# Substitutions at the interface of a three-helix minibinder and an MmyB-like ligand-binding domain

## The two chains and the site

The target was an MmyB-like transcription regulator ligand binding domain-containing protein from Actinomycetes, possibly a single domain of the full protein.

Target sequence: MSTVPVFVQNGRLDPIAANHLGRALFCFLFEDPERPMNAARFVFLDARAQDFYRDWESTAEQIVAILRTILHTEAGRNPYARALTDLVGELSTRSDQFRTLWASHIVRERRTGIKSIHHPIVGDLDLTYEGMQLAAEPELLLLAYAGVPGSASSDGLQLLAGWVAGKEYPSGAAISVQGNETATGA

The binder was a minibinder of 93 residues.

Starting design: GANKYLDALKSLSIENGGKFSDLEEAILELAAVLAFFEDNPNYDEKDKKAAKKLADEIAEEYEEKYGDDDDDDKKVLKIIQEIKKELKEALSN

Here is the predicted structure of the unmutated complex.
Amino acid sequence: MSTVPVFVQNGRLDPIAANHLGRALFCFLFEDPERPMNAARFVFLDARAQDFYRDWESTAEQIVAILRTILHTEAGRNPYARALTDLVGELSTRSDQFRTLWASHIVRERRTGIKSIHHPIVGDLDLTYEGMQLAAEPELLLLAYAGVPGSASSDGLQLLAGWVAGKEYPSGAAISVQGNETATGA
Amino acid sequence: GANKYLDALKSLSIENGGKFSDLEEAILELAAVLAFFEDNPNYDEKDKKAAKKLADEIAEEYEEKYGDDDDDDKKVLKIIQEIKKELKEALSN
């Protein structure tokens, strides 16, 4: 019943936890399971991002809005404040698109919407998403994605879940409870 | 260093309920670039050129937009020039 991709990112937008389907959905972030790629760095610095996000401009705007909001309200008190500042500095230096969006002063972040993805395994997905700030650790954001029931995107997520289940069923010993991946902090 | 500009912006953010003017956003971006180079000393020549170009573009853009405005805007533009100078000096090592 794990048909909802979920992951958690910190105040710097690093993925720190994800279920199996979440890692499969954002496969480019998790190519190195020991060092998942920062979501903002993927969007602005990785050449694959503009093919992966069919709505790249909307995604880029959301990333900038999130970074600005966190930096404005959490500077000095956020345990990631200097690391976040460094990230903004890197993106401003290395991405003209980031600088242009930062200069446009987009300040509205959206906690719900649609993410349009071209997934390398299952093809095009149009997924609703919801972001929830965790009350106990307000710098953390939980993100969940879903296909509209009965849609091609819902079918695509089910296909991806089946592919993950076949891939995550090892013939050898497992070191965790369910498929050995419920404890991943990536 | 970058922290003095970031600390000043933090104080302004608290007073203004988390809102920054266009000029304060420019200060924030330049201070962020300075912080990146302070914390990442292994930058290459491509990064160095991009940072210098960015600092020049931000300073020129805001001088054109606000250079004839009131005295408060001129003070902010002066801070932008200070960060730009500090960044270029740091990159001259």

All structures and outcomes reported here were computed, not measured, so whether any design truly binds is unknown.

The target site was mostly helical. It combined several arginines (Arg68, Arg82, Arg94, Arg99) with histidines (His72, His105), small residues (Ala75, Gly89, Ser92, Thr93), the hydrophobic Leu71 and Val88, and Trp102. Asp86 and Glu90 added some negative charge. The binder met this surface mainly through its second helix. There Glu25 paired with the target's Arg68, Glu38 and Asp39 both paired with Arg82, and Phe36 lay against Gly89 and Glu90. Helix 3 contributed Asp47, paired with Arg94, and Leu54, which rested on Ser92 and Arg99.

Each design below was compared with the baseline, meaning the best design up to that point.

## A50Y/Y62F

Both substitutions lay in binder helix 3. Ala50 touched the target's Thr93, and Tyr62 made only marginal contact with His105. The binder bearing A50Y/Y62F was predicted to perform about like the baseline, which was therefore kept. Tyr50 still rested on Thr93, while Phe62 held no lasting contact and Leu28 of the binder lost its contact with Trp102. The larger ring at position 50 reached no additional target residue, which may be why little changed.

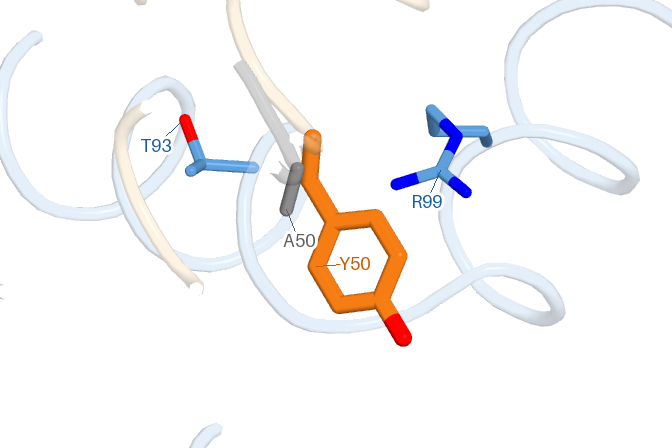
Close-up of A50Y, with the old side chain in gray, the new one in orange and the target's Thr93 and Arg99 in blue. Here and below, any dashes link polar atoms that lie close in one sampled model; the discussion ignores those that don't recur across predictions.

## F20I/A32S

Phe20, in the loop before helix 2, covered the target's His72. Ala32, in helix 2, sat against Thr85 and Val88. After F20I/A32S, the binder was predicted to bind more tightly, by a plain margin, and both substitutions entered the baseline. Ile20 and Ser32 touched the same target residues as their predecessors, and Glu25 lost its packing against His105. The contacts do not explain the predicted gain, nor do they show which substitution produced it.

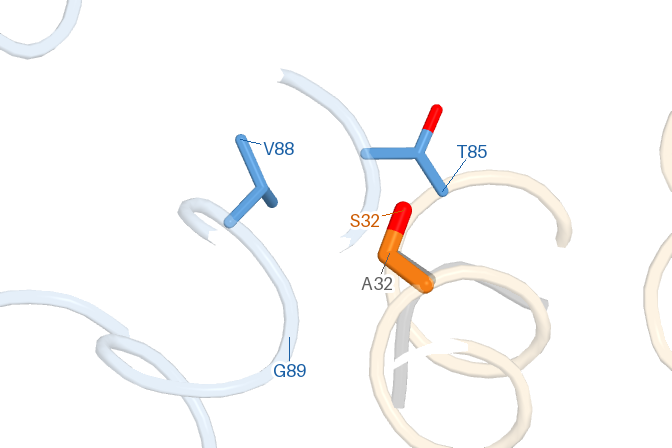
Close-up of A32S with the target's Thr85, Val88 and Gly89.

## I58Y

Ile58, in helix 3, had no lasting contact with the target. With I58Y introduced, the binder was predicted to hold the target far less strongly, and the baseline stood. The model no longer placed the complex reliably, so no new contacts can be read. Since Ile58 did not serve the interface directly, the bulkier, more polar tyrosine may have disturbed the binder itself.

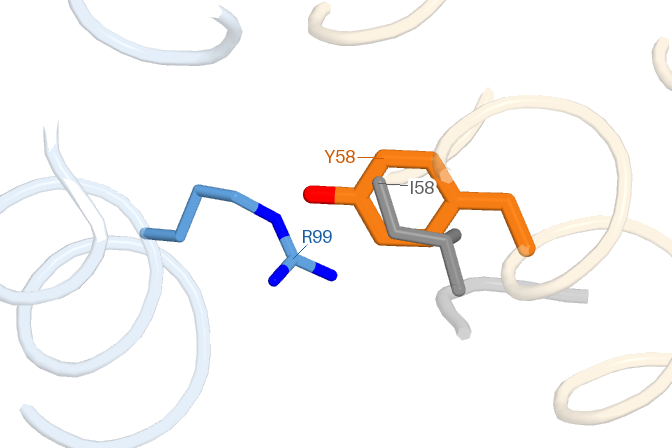
Close-up of I58Y with the target's Arg99.

## N40R/E57K

Asn40, in the loop after helix 2, came only marginally near the target's Asp86, and Glu57, in helix 3, had no steady target contact. The predicted call on N40R/E57K was a large reduction in binding, and neither substitution was retained. No dependable arrangement of the complex emerged. Both changes made the binder more positive opposite a site rich in arginine, a plausible but unproven cause.

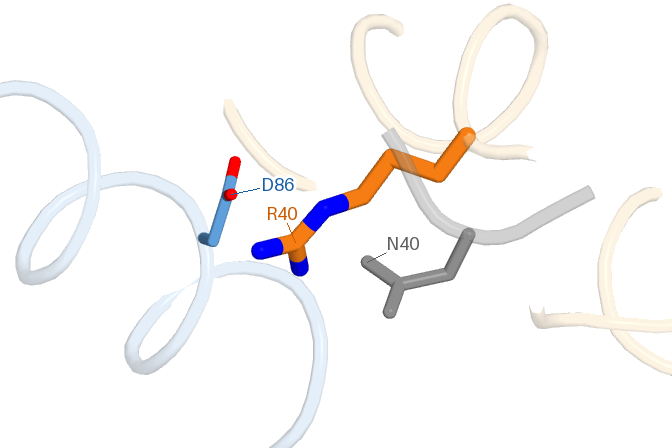
Close-up of N40R laid onto the earlier design's pose, with the target's Asp86.

## E38Y/Y62R

Glu38, in helix 2, formed a salt bridge with the target's Arg82, whereas Tyr62 now had no steady contact. The predicted verdict on E38Y/Y62R was strongly reduced binding, and the baseline was unchanged. The complex again could not be placed with confidence. Tyrosine carries no charge to pair with Arg82, which may account for part of the loss, though Y62R was not tested separately.

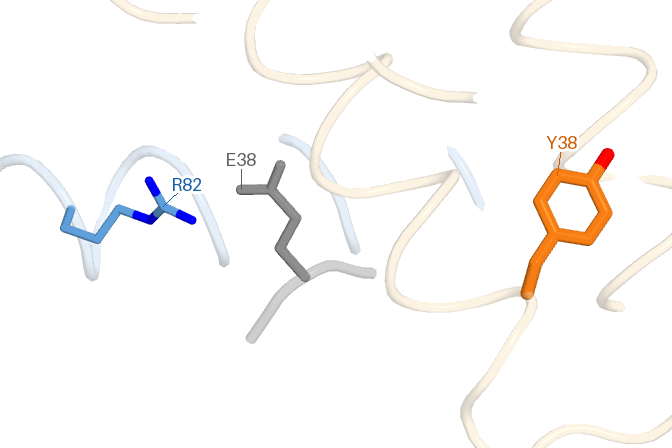
Close-up of E38Y laid onto the earlier design's pose, with the target's Arg82.

## L54K/E57I

Leu54 lay on the target's Ser92 and Arg99, and Glu57 touched nothing steadily. The binder was altered by L54K/E57I, and its predicted grip on the target was thereby kept about as it was. The baseline did not change. Lys54 hydrogen-bonded to the backbone of Ser92 and Thr93 and formed a salt bridge with Asp96, while Ile57 made no steady contact. Glu29 of the binder also gained a salt bridge with Arg99. The new polar contacts may have done no more than replace the lost hydrophobic one.

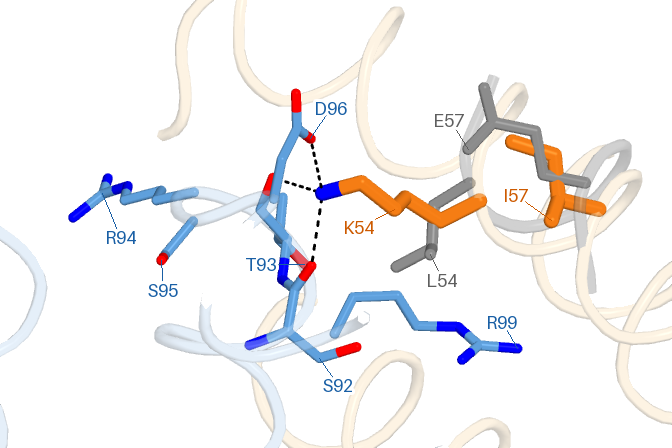
Close-up of L54K/E57I with the target's Ser92, Thr93, Arg94, Ser95, Asp96 and Arg99.

## E29Q

Glu29, in helix 2, hydrogen-bonded to the target's Ser92 and lay against Ser92 and Trp102. The binder bearing E29Q was predicted to outperform the baseline plainly, and the substitution was carried forward. Gln29 reproduced every one of these contacts. Because Glu29 had no salt bridge in the baseline, the neutral side chain may have kept the hydrogen bond while removing an unpaired charge.

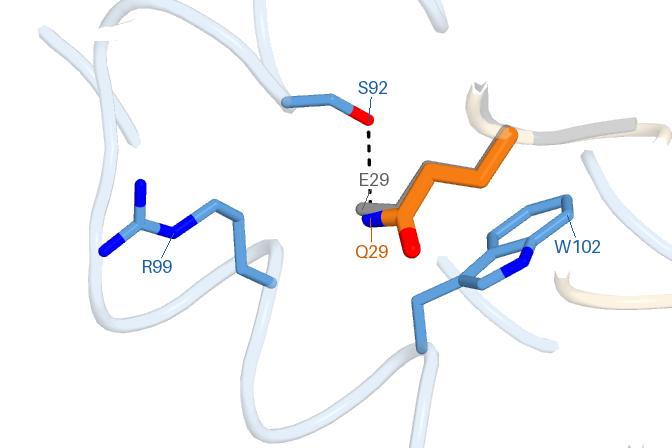
Close-up of E29Q with the target's Ser92, Arg99 and Trp102.

## A35L/E38F

Ala35, in helix 2, lay at the edge of the target's Arg82, Thr85 and Asp86, and Glu38 paired with Arg82. After A35L/E38F, the binder was predicted to bind much more loosely, and the baseline was kept. No reliable pose was obtained. The loss of the charge facing Arg82 is one likely contributor, and the added bulk at position 35 may be another.

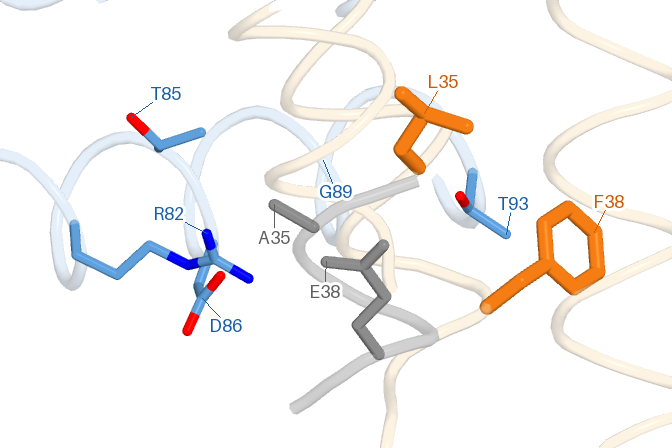
Close-up of A35L/E38F laid onto the earlier design's pose, with the target's Arg82, Thr85, Asp86, Gly89 and Thr93.

## E25D/Q29L

Glu25 formed a salt bridge with the target's Arg68, hydrogen-bonded to His72 and Trp102, and packed against His72 and His105. Gln29 had the contacts described above. Edited by E25D/Q29L, the binder was predicted to hold the target about as strongly as before, so neither substitution was adopted. Asp25 kept the salt bridge and both hydrogen bonds. Leu29 still covered Ser92 and Trp102 but, being nonpolar, lost the hydrogen bond to Ser92. Any separate effects of the two changes may have cancelled.

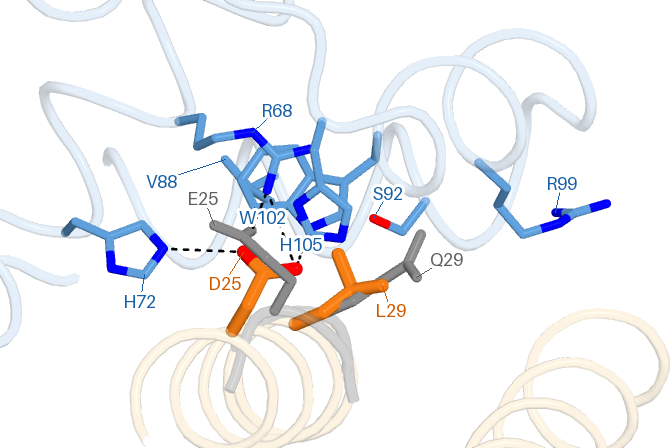
Close-up of E25D/Q29L with the target's Arg68, His72, Val88, Ser92, Arg99, Trp102 and His105.

## D22T/F37Y

Both positions were in helix 2. Asp22 grazed the target's His105, and Phe37 rested on Thr93. The predicted call on D22T/F37Y was a plain reduction in binding, and the baseline remained. Thr22 in fact packed more fully on His105, and Tyr37 stayed on Thr93. The contacts therefore do not explain the loss.

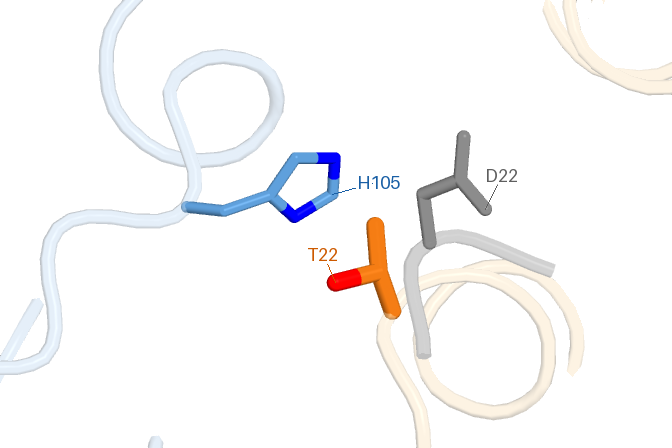
Close-up of D22T with the target's His105.

## E25Q/E38V

This design removed two acids at once: Glu25, paired with the target's Arg68, and Glu38, paired with Arg82. The predicted verdict on E25Q/E38V was plainly reduced binding, and the baseline was retained. Gln25 kept only a hydrogen bond from its backbone to Trp102, and Val38 had no steady contact. Asn3 of the binder also lost its hydrogen bond to Arg82. The loss of two salt bridges is the likely reason, though their shares cannot be separated.

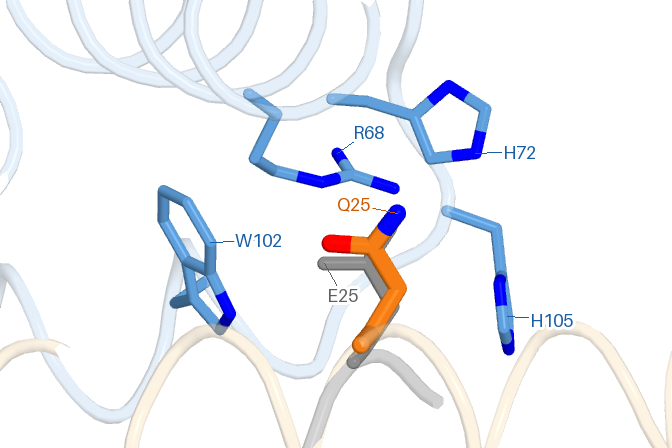
Close-up of E25Q with the target's Arg68, His72, Trp102 and His105.

## D39L

Asp39, in helix 2, formed a salt bridge with the target's Arg82 but also lay close to Asp86, a residue of like charge. The binder was altered by D39L, and its predicted grip on the target was thereby greatly loosened. The baseline stood. Leu39 still packed against Asp86, but the salt bridge was gone. Relief from the like charge evidently did not compensate in the prediction, which suggests that the pairing with Arg82 mattered more.

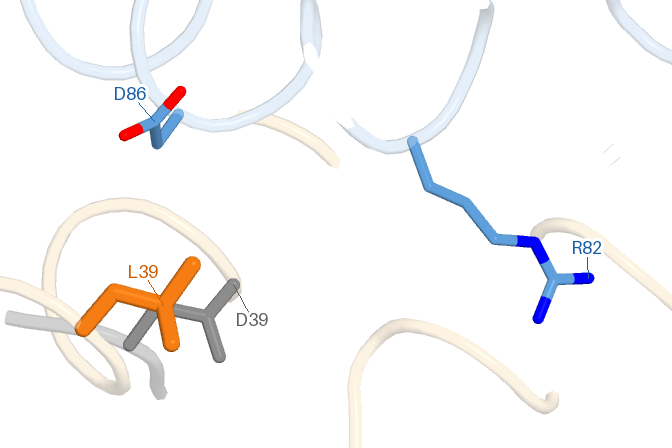
Close-up of D39L with the target's Arg82 and Asp86.

## E25D/F36W

Glu25 had the contacts already described, and Phe36, in helix 2, covered the target's Gly89, Glu90 and Arg94. The binder bearing E25D/F36W was predicted to outperform the baseline plainly, and both substitutions were carried forward. Asp25 kept its salt bridge with Arg68, and Trp36 extended its contact to Asp86 and Thr93. The larger aromatic surface may have helped, but F36W was never tested alone.

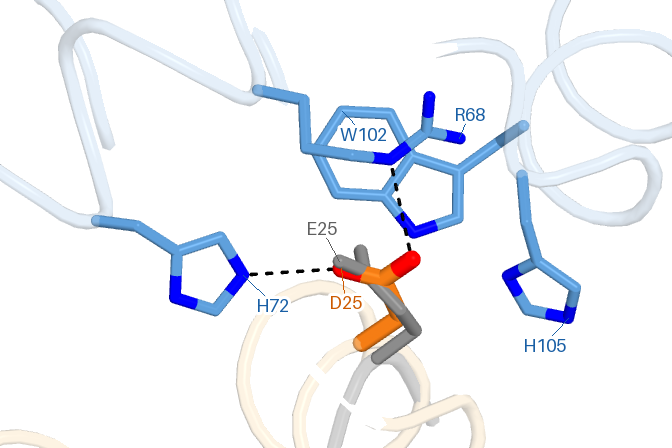
Close-up of E25D with the target's Arg68, His72, Trp102 and His105.

## K10Y/N42D

Lys10, in helix 1, lay on the target's Gly76, and Asn42, in a loop, came only marginally near Arg94. After K10Y/N42D, the binder was predicted to bind about as before, and the baseline was kept. Tyr10 packed on Arg77 and hydrogen-bonded to it, while Asp42 made no steady contact. One local contact had apparently been exchanged for another of similar worth.

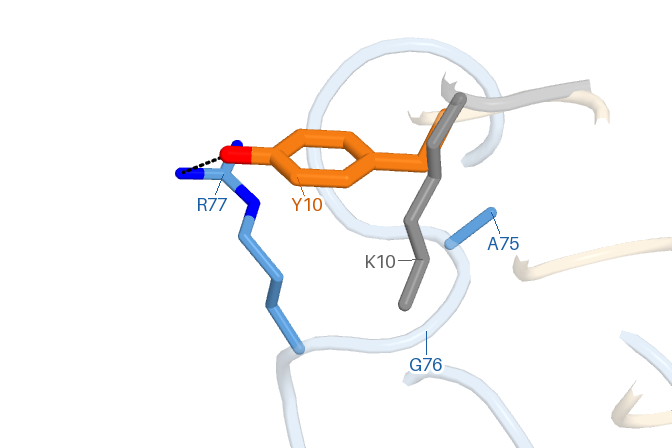
Close-up of K10Y with the target's Ala75, Gly76 and Arg77.

## K10Y/S13A

Lys10 again started on the target's Gly76, and Ser13, also in helix 1, had no steady contact. Edited by K10Y/S13A, the binder was predicted to hold the target about as strongly as before, and neither substitution was adopted. Tyr10 now lay on Ala75 and Gly76 and hydrogen-bonded to the backbone of Leu71, while Ala13 touched nothing steadily. Elsewhere, Asp25 lost its hydrogen bond to His105 and Leu28 its contact with His72, which may have offset the gain.

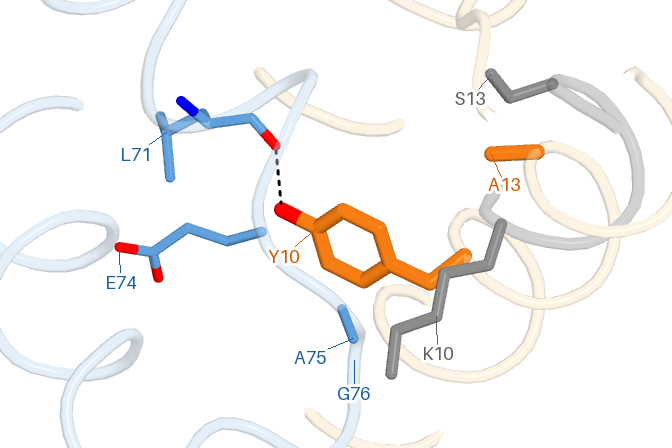
Close-up of K10Y/S13A with the target's Leu71, Glu74, Ala75 and Gly76.

## The final design

The best design was the baseline set by E25D/F36W. It carried F20I, E25D, E29Q, A32S and F36W, and its predicted improvement over the starting design was large.

Final design: GANKYLDALKSLSIENGGKISDLEDAILQLASVLAWFEDNPNYDEKDKKAAKKLADEIAEEYEEKYGDDDDDDKKVLKIIQEIKKELKEALSN

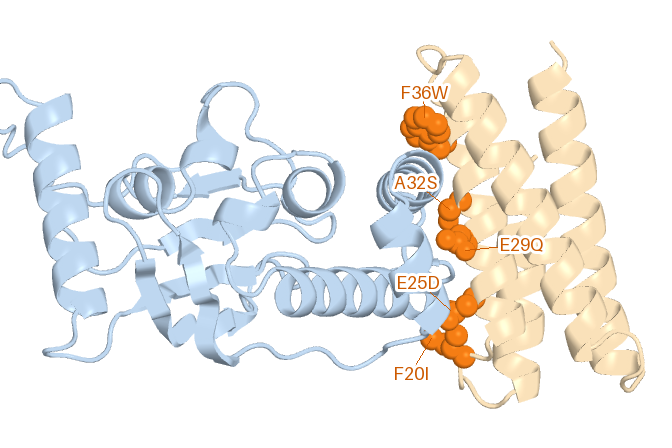
The whole final complex, with the target in pale blue, the binder in pale orange and the side chains that differ from the start as orange spheres.

## What this target wants from a binder

The predictions favor a second helix that sets acids against the target's arginines. The clearest case is position 39, where replacing aspartate alone was costly. Position 38 also appears to need an acid facing Arg82: tyrosine, phenylalanine and valine all accompanied losses, though always alongside another substitution. At position 25, either acid kept the pairing with Arg68, whereas glutamine lost it in a weaker double variant.

Between these charges, the predictions favor a neutral, hydrogen-bonding glutamine at position 29, the one gain isolated to a single substitution. A broad aromatic residue at position 36, a small serine at 32 and isoleucine at 20 belonged to improved designs, but their separate contributions remain unresolved. Positions 10 and 54 tolerated different side chains with little predicted change.

The predictions advise against disturbing Ile58, even though it lies off the interface. They also urge caution, with less certainty, about added positive charge at positions 40 and 57, extra bulk at position 35, and the paired changes at 22 and 37.